# A nanobody against a Paenibacillus flagellar protein

A glutamate on a helix of this Paenibacillus flagellar protein is the landmark of the site: the starting nanobody wraps its CDR2 loop around it.

Target sequence: MSLNVVNCYRCGKIHIKNSYNMCPNCIKEVEQQYLKCTEYLRQNKQCTLQELSDATGVPVNVITKFIREGRISIRSNPNVVYHCEVCGTDIREGTICESCRARLAKEASHIQEDEKRRLAQQQQENNASYNIKDRLKDRLK

Starting nanobody: QVQLVESGGGLVQAGGSLRLSCAASGSISRFDAMGWYRQAPGKQRELVAAIGRFGSTLYADSVKGRFTLSRDNAKNTVYLQMNSLKPEDTAVYYCNVDRGIDYWGQGTQVTVSS

This is the structural model for those sequences.
């Protein structure tokens, strides 16, 4: 089937499916927003997130997405902060704060240990059902 | 690791033209933005022009209409055509490529004599 088109999530126009999930015009608009934000941050080291948004015309949620995706660095911009997606505390990198990241990593480790136990139980059940050593002893008798 | 090879700088008379190029190589092959900054003695480094993967451009007001930035994504190369050069364009021009983190060239001198 030759139809590989979808609706752009920003403007709704039909476009050929791509990894950006946007039509070519919206891709270029987001790119322009990215260029404006990057330049403003370089020129205005002390700006806040709101000042950046106001000066560039780029919505705060779009700027935050650029930062969380690692497309824009705020290392040289100490007054730019955004919120942890889990607890809402101010952060300057990633999507979640150090505290939430450590807690979720501990929970993931527990899930991983539970999966190891489940697989080991399954392996022991399999070994009991197919004991090749016992079959070979019977055959050699 | 990213390596930037800049070329095209030099001495030129006012009203003349130069074409800068910068080729990026190394373990990173896709950059969100490529372009040029410049720094004159005693001044801060300032944007000259930047271009995204899909052709969006940003130019400093002082160079609009005189400078044209283009980009070859297959070669990871950016070109700056500088026309109608003025003495105030004299600076070290730095290639910049960006993928969340900036990578900078060593700089190439452009000198415009009056």

Every structure and binding effect below is computed, and none has been measured. Numbering runs sequentially along each chain and follows no antibody scheme.

The glutamate is the target's E31, which hydrogen-bonds to the binder's backbone from R53 to S56. Further along the helix, the target's R42 meets the binder's Y37, D98 and D102. Each round makes replacements in the running best, initially the starting nanobody.

## CDR2 and its neighbouring loops

Round 1. Should the combination R53F, S56H and T57S be avoided?

Prediction: Yes, binding drops sharply, and no reliable pose emerges. In the starting design, R53 hydrogen-bonds to the target's Y20, S56 to its E31 and K28 backbone, and the T57 backbone to its Q32. Histidine may be too bulky for the serine's place, but the replacements cannot be judged separately.

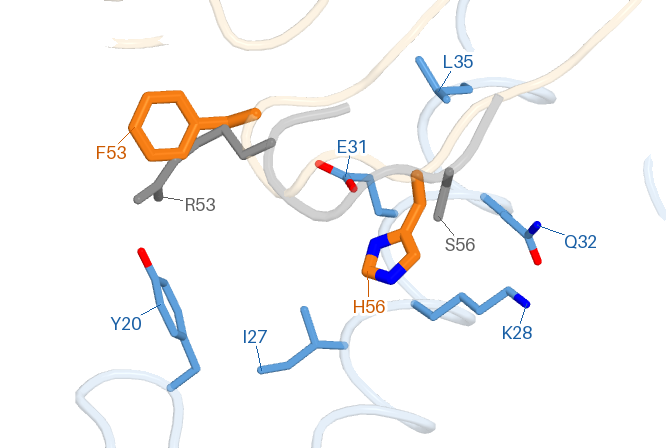
S56H and R53F near the target's Y20, K28, E31 and Q32, with old side chains gray, new ones orange and target residues blue. The close-ups each come from a single predicted structure, whose polar contacts are dashed; the description keeps to bonds found in a majority of the models.

Round 2. True or false: the R53N, D98K, D102E variant would outperform the running best.

Prediction: False, it would underperform, with no dependable pose. D98 and D102 in CDR3 form salt bridges with the target's R42, and D98 also hydrogen-bonds to its Y34. Lysine would put a positive charge beside that arginine, a plausible but unisolated cause.

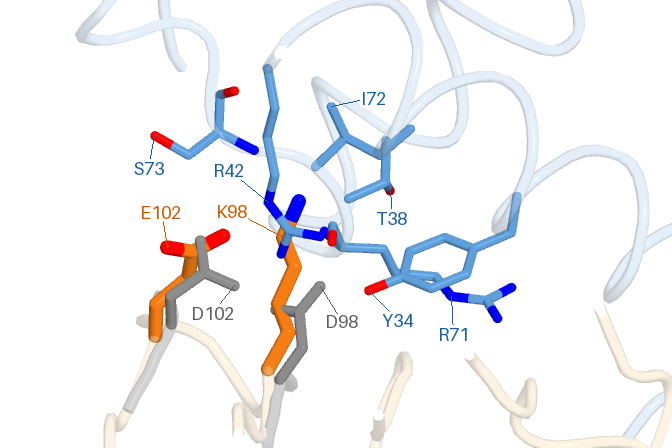
D98K and D102E near the target's Y34 and R42, with the variant laid onto the earlier pose.

Round 3. Are R53N, T57L and I101V together likely to harm binding?

Prediction: No, they are likely beneficial, and this variant becomes the running best. N53 gives up the hydrogen bond to the target's Y20 but keeps the backbone bond to E31. L57 keeps the backbone bond to Q32, and neither residue at 101 makes steady contact. These contacts do not explain the gain, though tolerance of N53 points to the CDR3 replacements as the trouble in round 2.

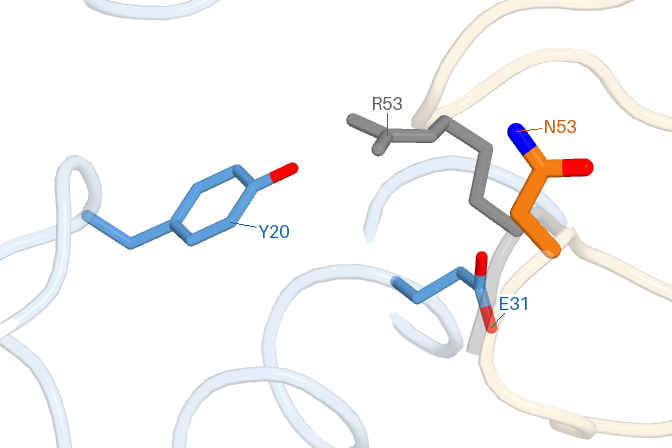
R53N beside the target's Y20 and E31.

Round 4. I only have budget for variants that improve binding. Does F31R with F54W qualify?

Prediction: It doesn't; binding falls steeply and the pose becomes uncertain. The binder's F31 in CDR1 has no steady target contact, whereas F54 nestles against the target's Y20, I27 and E31. Tryptophan may overfill that space, or arginine may unsettle CDR1.

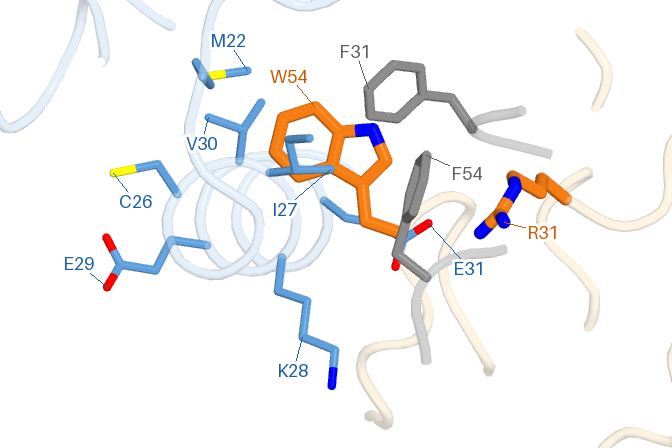
F54W and F31R near the target's I27 and E31, with the variant laid onto the earlier pose.

Round 5. Should the set F31Y, G52S and L57M be avoided?

Prediction: Yes, binding weakens greatly, and the complex cannot be placed with confidence. The binder's G52 only grazes the target's E31 and L35, while L57 bonds through its backbone. Glycine may leave room for CDR2 to approach the helix, although either other replacement could contribute.

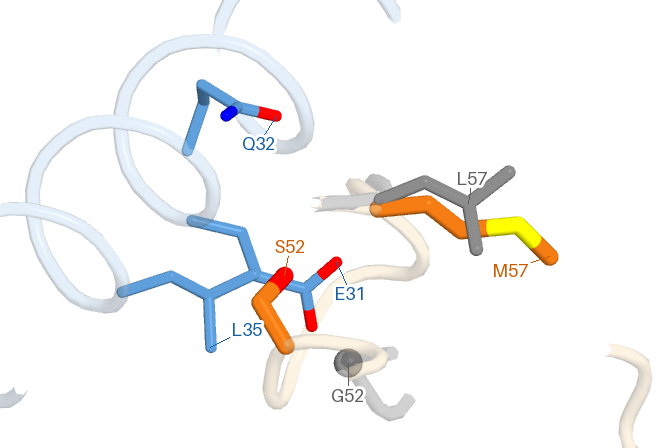
L57M and G52S near the target's E31, Q32 and L35, with the variant laid onto the earlier pose.

Round 6. True or false: R30G with N53D would outperform the running best.

Prediction: False, the two would roughly tie, so the running best stays. G30 loses the hydrogen bond that R30 in CDR1 makes to the target's Y20, and D53 retains the backbone bond to E31. This suggests that hydrogen bonding to Y20 is dispensable and that position 53 contributes mainly its backbone.

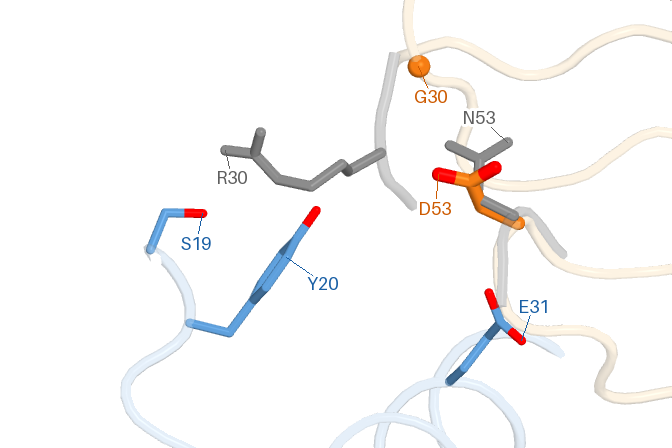
N53D and R30G near the target's S19, Y20 and E31.

Round 7. Is G52L with N53G likely to harm binding?

Prediction: Yes, likely very harmful, with no trustworthy pose. Leucine adds bulk where G52 lies close to the target's E31 and L35, echoing the possible crowding in round 5. Glycine at 53 could also loosen the backbone that bonds to E31.

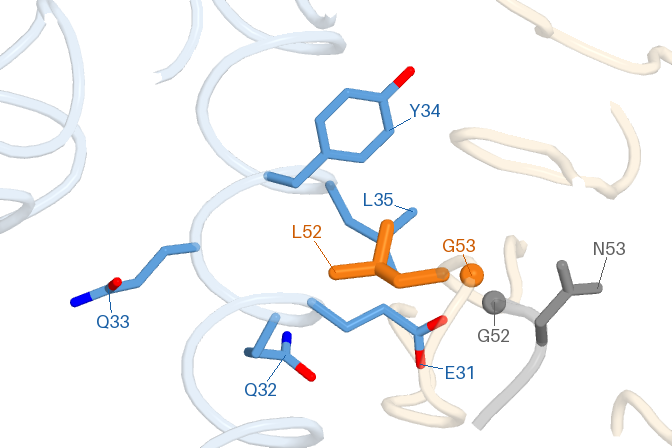
G52L and N53G near the target's E31 and L35, with the variant laid onto the earlier pose.

## Along the helix from Q32 to R42

Round 8. With budget only for improved binding, does L57V with D98L qualify?

Prediction: It qualifies; binding goes up, and this becomes the running best. V57 preserves the backbone bond to the target's Q32. L98 abandons the aspartate's hydrogen bond to Y34 and salt bridge with R42, and only brushes Y34, T38 and R42. A nonpolar side chain may be cheaper to bury here than a charge, but valine could share the credit.

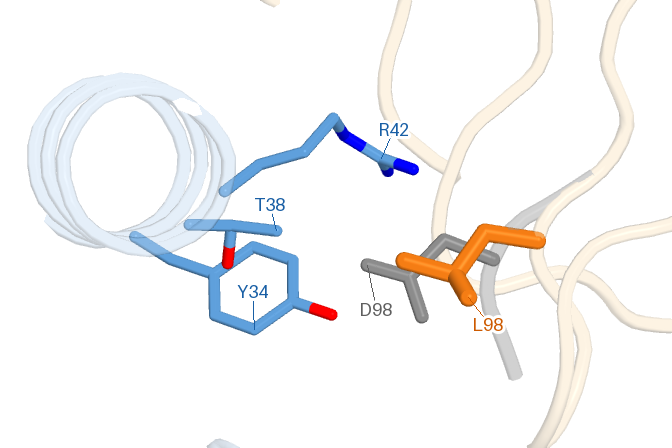
D98L beside the target's Y34, T38 and R42.

Round 9. Should L58F be avoided?

Prediction: Yes, binding drops sharply. L58, at the end of CDR2, rests on the target's L35 and K36. Phenylalanine keeps those contacts and reaches Q32, while L98 settles against Y34 and T38. However, S56 no longer packs against Q32, and V57 loses its backbone bond to it. The larger ring seems to displace CDR2 from that glutamine.

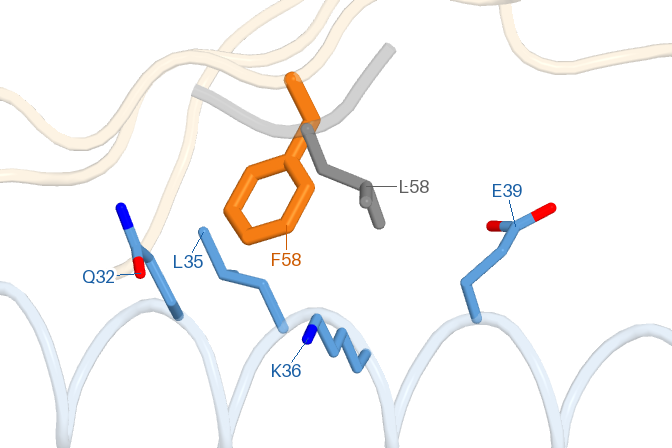
L58F among the target's Q32, L35, K36 and E39.

Round 10. True or false: L58E with L98N would outperform the running best.

Prediction: False, it would fall far short, without a convincing pose. L58 covers the target's L35 and K36, and L98 lies lightly against Y34, T38 and R42. Making both polar probably sacrifices nonpolar contact, and glutamate would also sit near the target's E39.

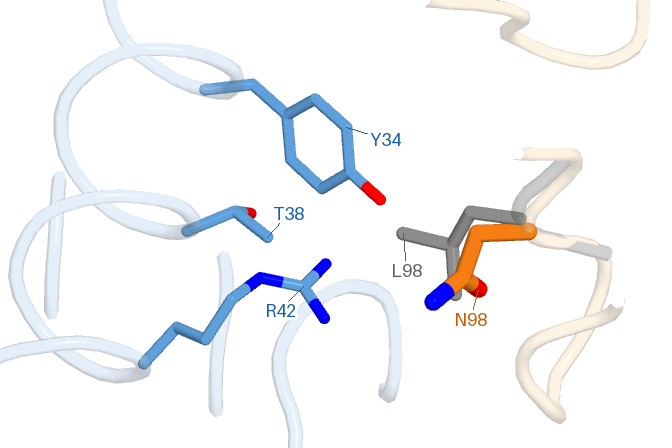
L98N near the target's Y34, T38 and R42, with the variant laid onto the earlier pose.

Round 11. Is N96I likely to harm binding?

Prediction: No, it is likely beneficial, and it joins the running best. N96, at the base of CDR3, scarcely reaches the target's R42, whereas isoleucine packs against it. Arginine has a hydrocarbon stem, which plausibly suits a nonpolar neighbour. Elsewhere, the binder's D32 gains a salt bridge with the target's R71, its R45 gains a backbone hydrogen bond to Q43, and L98 packs against Y34.

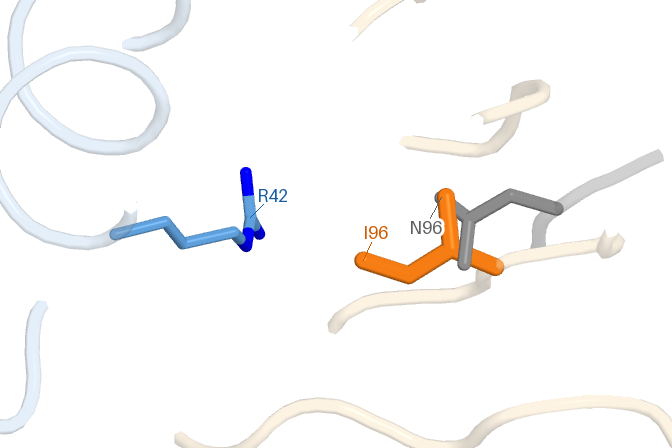
N96I beside the target's R42.

## The tip and flanks of CDR2

Round 12. My budget covers only gains in binding. Do F54P, S56T and D102E together qualify?

Prediction: They don't; binding falls steeply, and the nanobody adopts a different pose. F54 and S56 leave the target's E31: P54 skims its Q112 and T56 rests on its I111. E102 trades R42 for the target's T95, I96 and R101. Proline lacks both the aromatic ring and a backbone NH, so it may disrupt the grip on E31, though it is not tested alone.

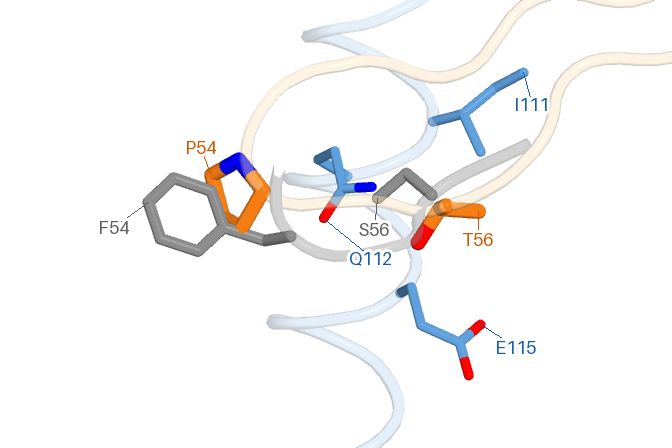
S56T and F54P near the target's I111, Q112 and E115, with the old binder laid onto the new pose.

Round 13. Should S56D be avoided?

Prediction: Yes, binding drops greatly, and no firm pose remains. S56 hydrogen-bonds to the target's E31 and K28 backbone while fitting against E31 and Q32. Aspartate removes the hydroxyl donor and brings a negative charge to the glutamate. Together with the histidine and threonine variants, this suggests a tight space suited to a small donor.

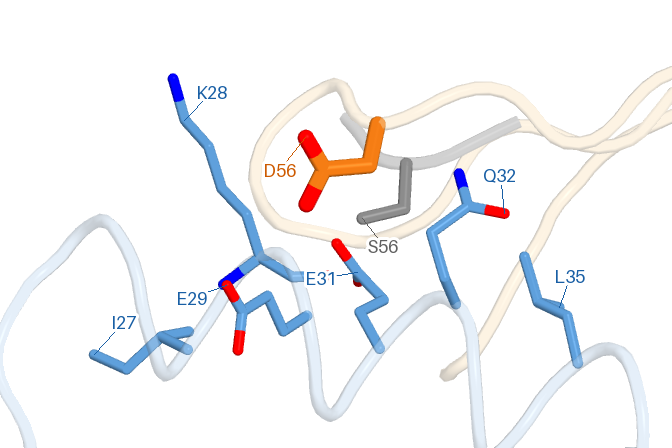
S56D near the target's K28, E31 and Q32.

Round 14. True or false: I51L with V57N would outperform the running best.

Prediction: False, it would underperform. L51 loses the isoleucine's faint contact with the target's L35, while N57 keeps the backbone bond to Q32. S56 gains a hydrogen bond to the Q32 backbone, but G55 loses its bond to E31 and L58 slips off K36. A small shift of CDR2 may be responsible, caused by either replacement.

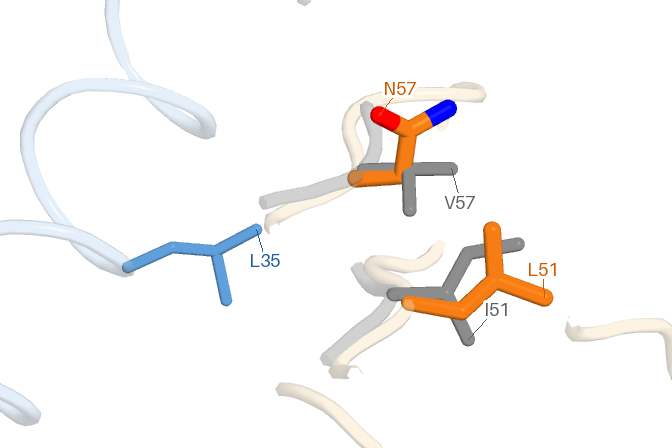
V57N and I51L near the target's L35.

Round 15. Is S56H with D102Y likely to harm binding?

Prediction: Yes, likely very harmful, and the pose is unresolved. Histidine again replaces the serine that fits against the target's E31, while tyrosine cannot maintain the salt bridge from D102 to R42. Either loss could be enough.

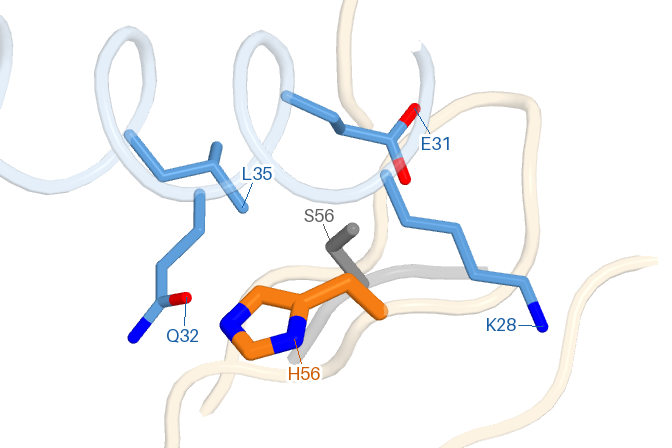
S56H near the target's K28, E31, Q32 and L35.

Round 16. If I can only fund better binding, does I51F with F54Y qualify?

Prediction: It doesn't; binding goes far down, with no credible pose. I51 lightly touches the target's L35, and F54 sits against Y20, I27 and E31. Both replacements add bulk, and tyrosine brings a hydroxyl to a partly nonpolar patch, so crowding is a reasonable guess.

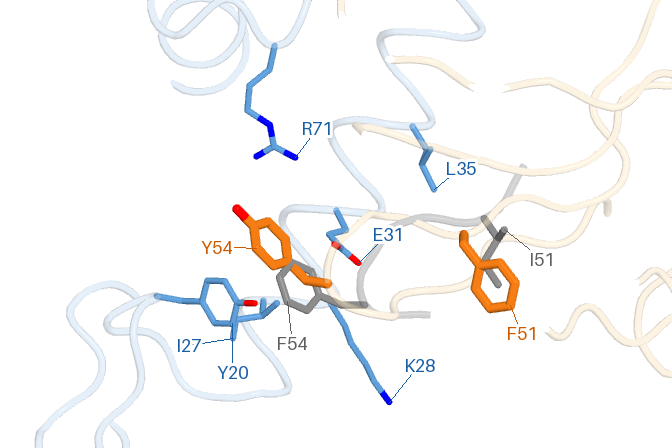
F54Y and I51F near the target's Y20, I27, E31 and L35, with the variant laid onto the earlier pose.

## The whole interface

The overall best is the round 11 design, carrying R53N, T57V, N96I, D98L and I101V relative to the start. It is predicted to bind far better, with a confidently modelled interface.

Final nanobody: QVQLVESGGGLVQAGGSLRLSCAASGSISRFDAMGWYRQAPGKQRELVAAIGNFGSVLYADSVKGRFTLSRDNAKNTVYLQMNSLKPEDTAVYYCIVLRGVDYWGQGTQVTVSS

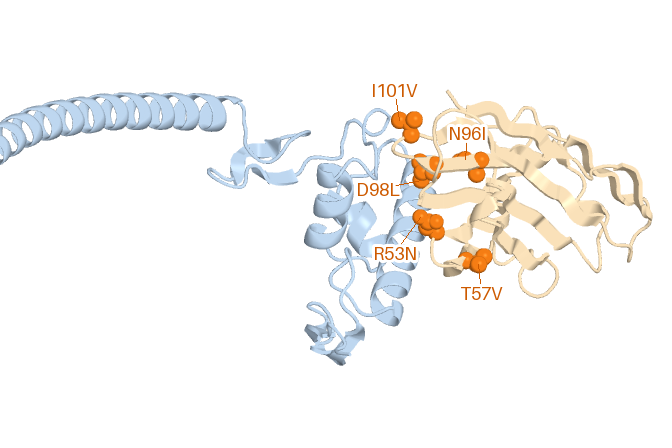
The final complex, with the target pale blue, the binder pale orange and side chains that differ from the start as orange spheres.

Around the target's E31 and Q32, the predictions favor a closely fitted CDR2. Binder positions 53 to 57 supply backbone hydrogen bonds, S56 a small hydroxyl donor, F54 a plain aromatic ring, and L58 a moderate aliphatic side chain over the target's L35 and K36. Glycine appears preferred at 52, while 53 and 57 allow some variety.

Around the target's R42, they favor nonpolar packing alongside a retained charge. The binder's I96 packs against the arginine, D102 forms a salt bridge with it, and framework Y37 hydrogen-bonds to it. L98 covers the target's Y34 and T38, and the binder's D32 pairs with R71.

The clearest things to avoid are aspartate at 56 and phenylalanine at 58, each predicted to be very damaging alone. Bulk at 52, substitutes for F54 or D102, and lysine or asparagine at 98 also look unfavorable, though these appear only alongside other replacements.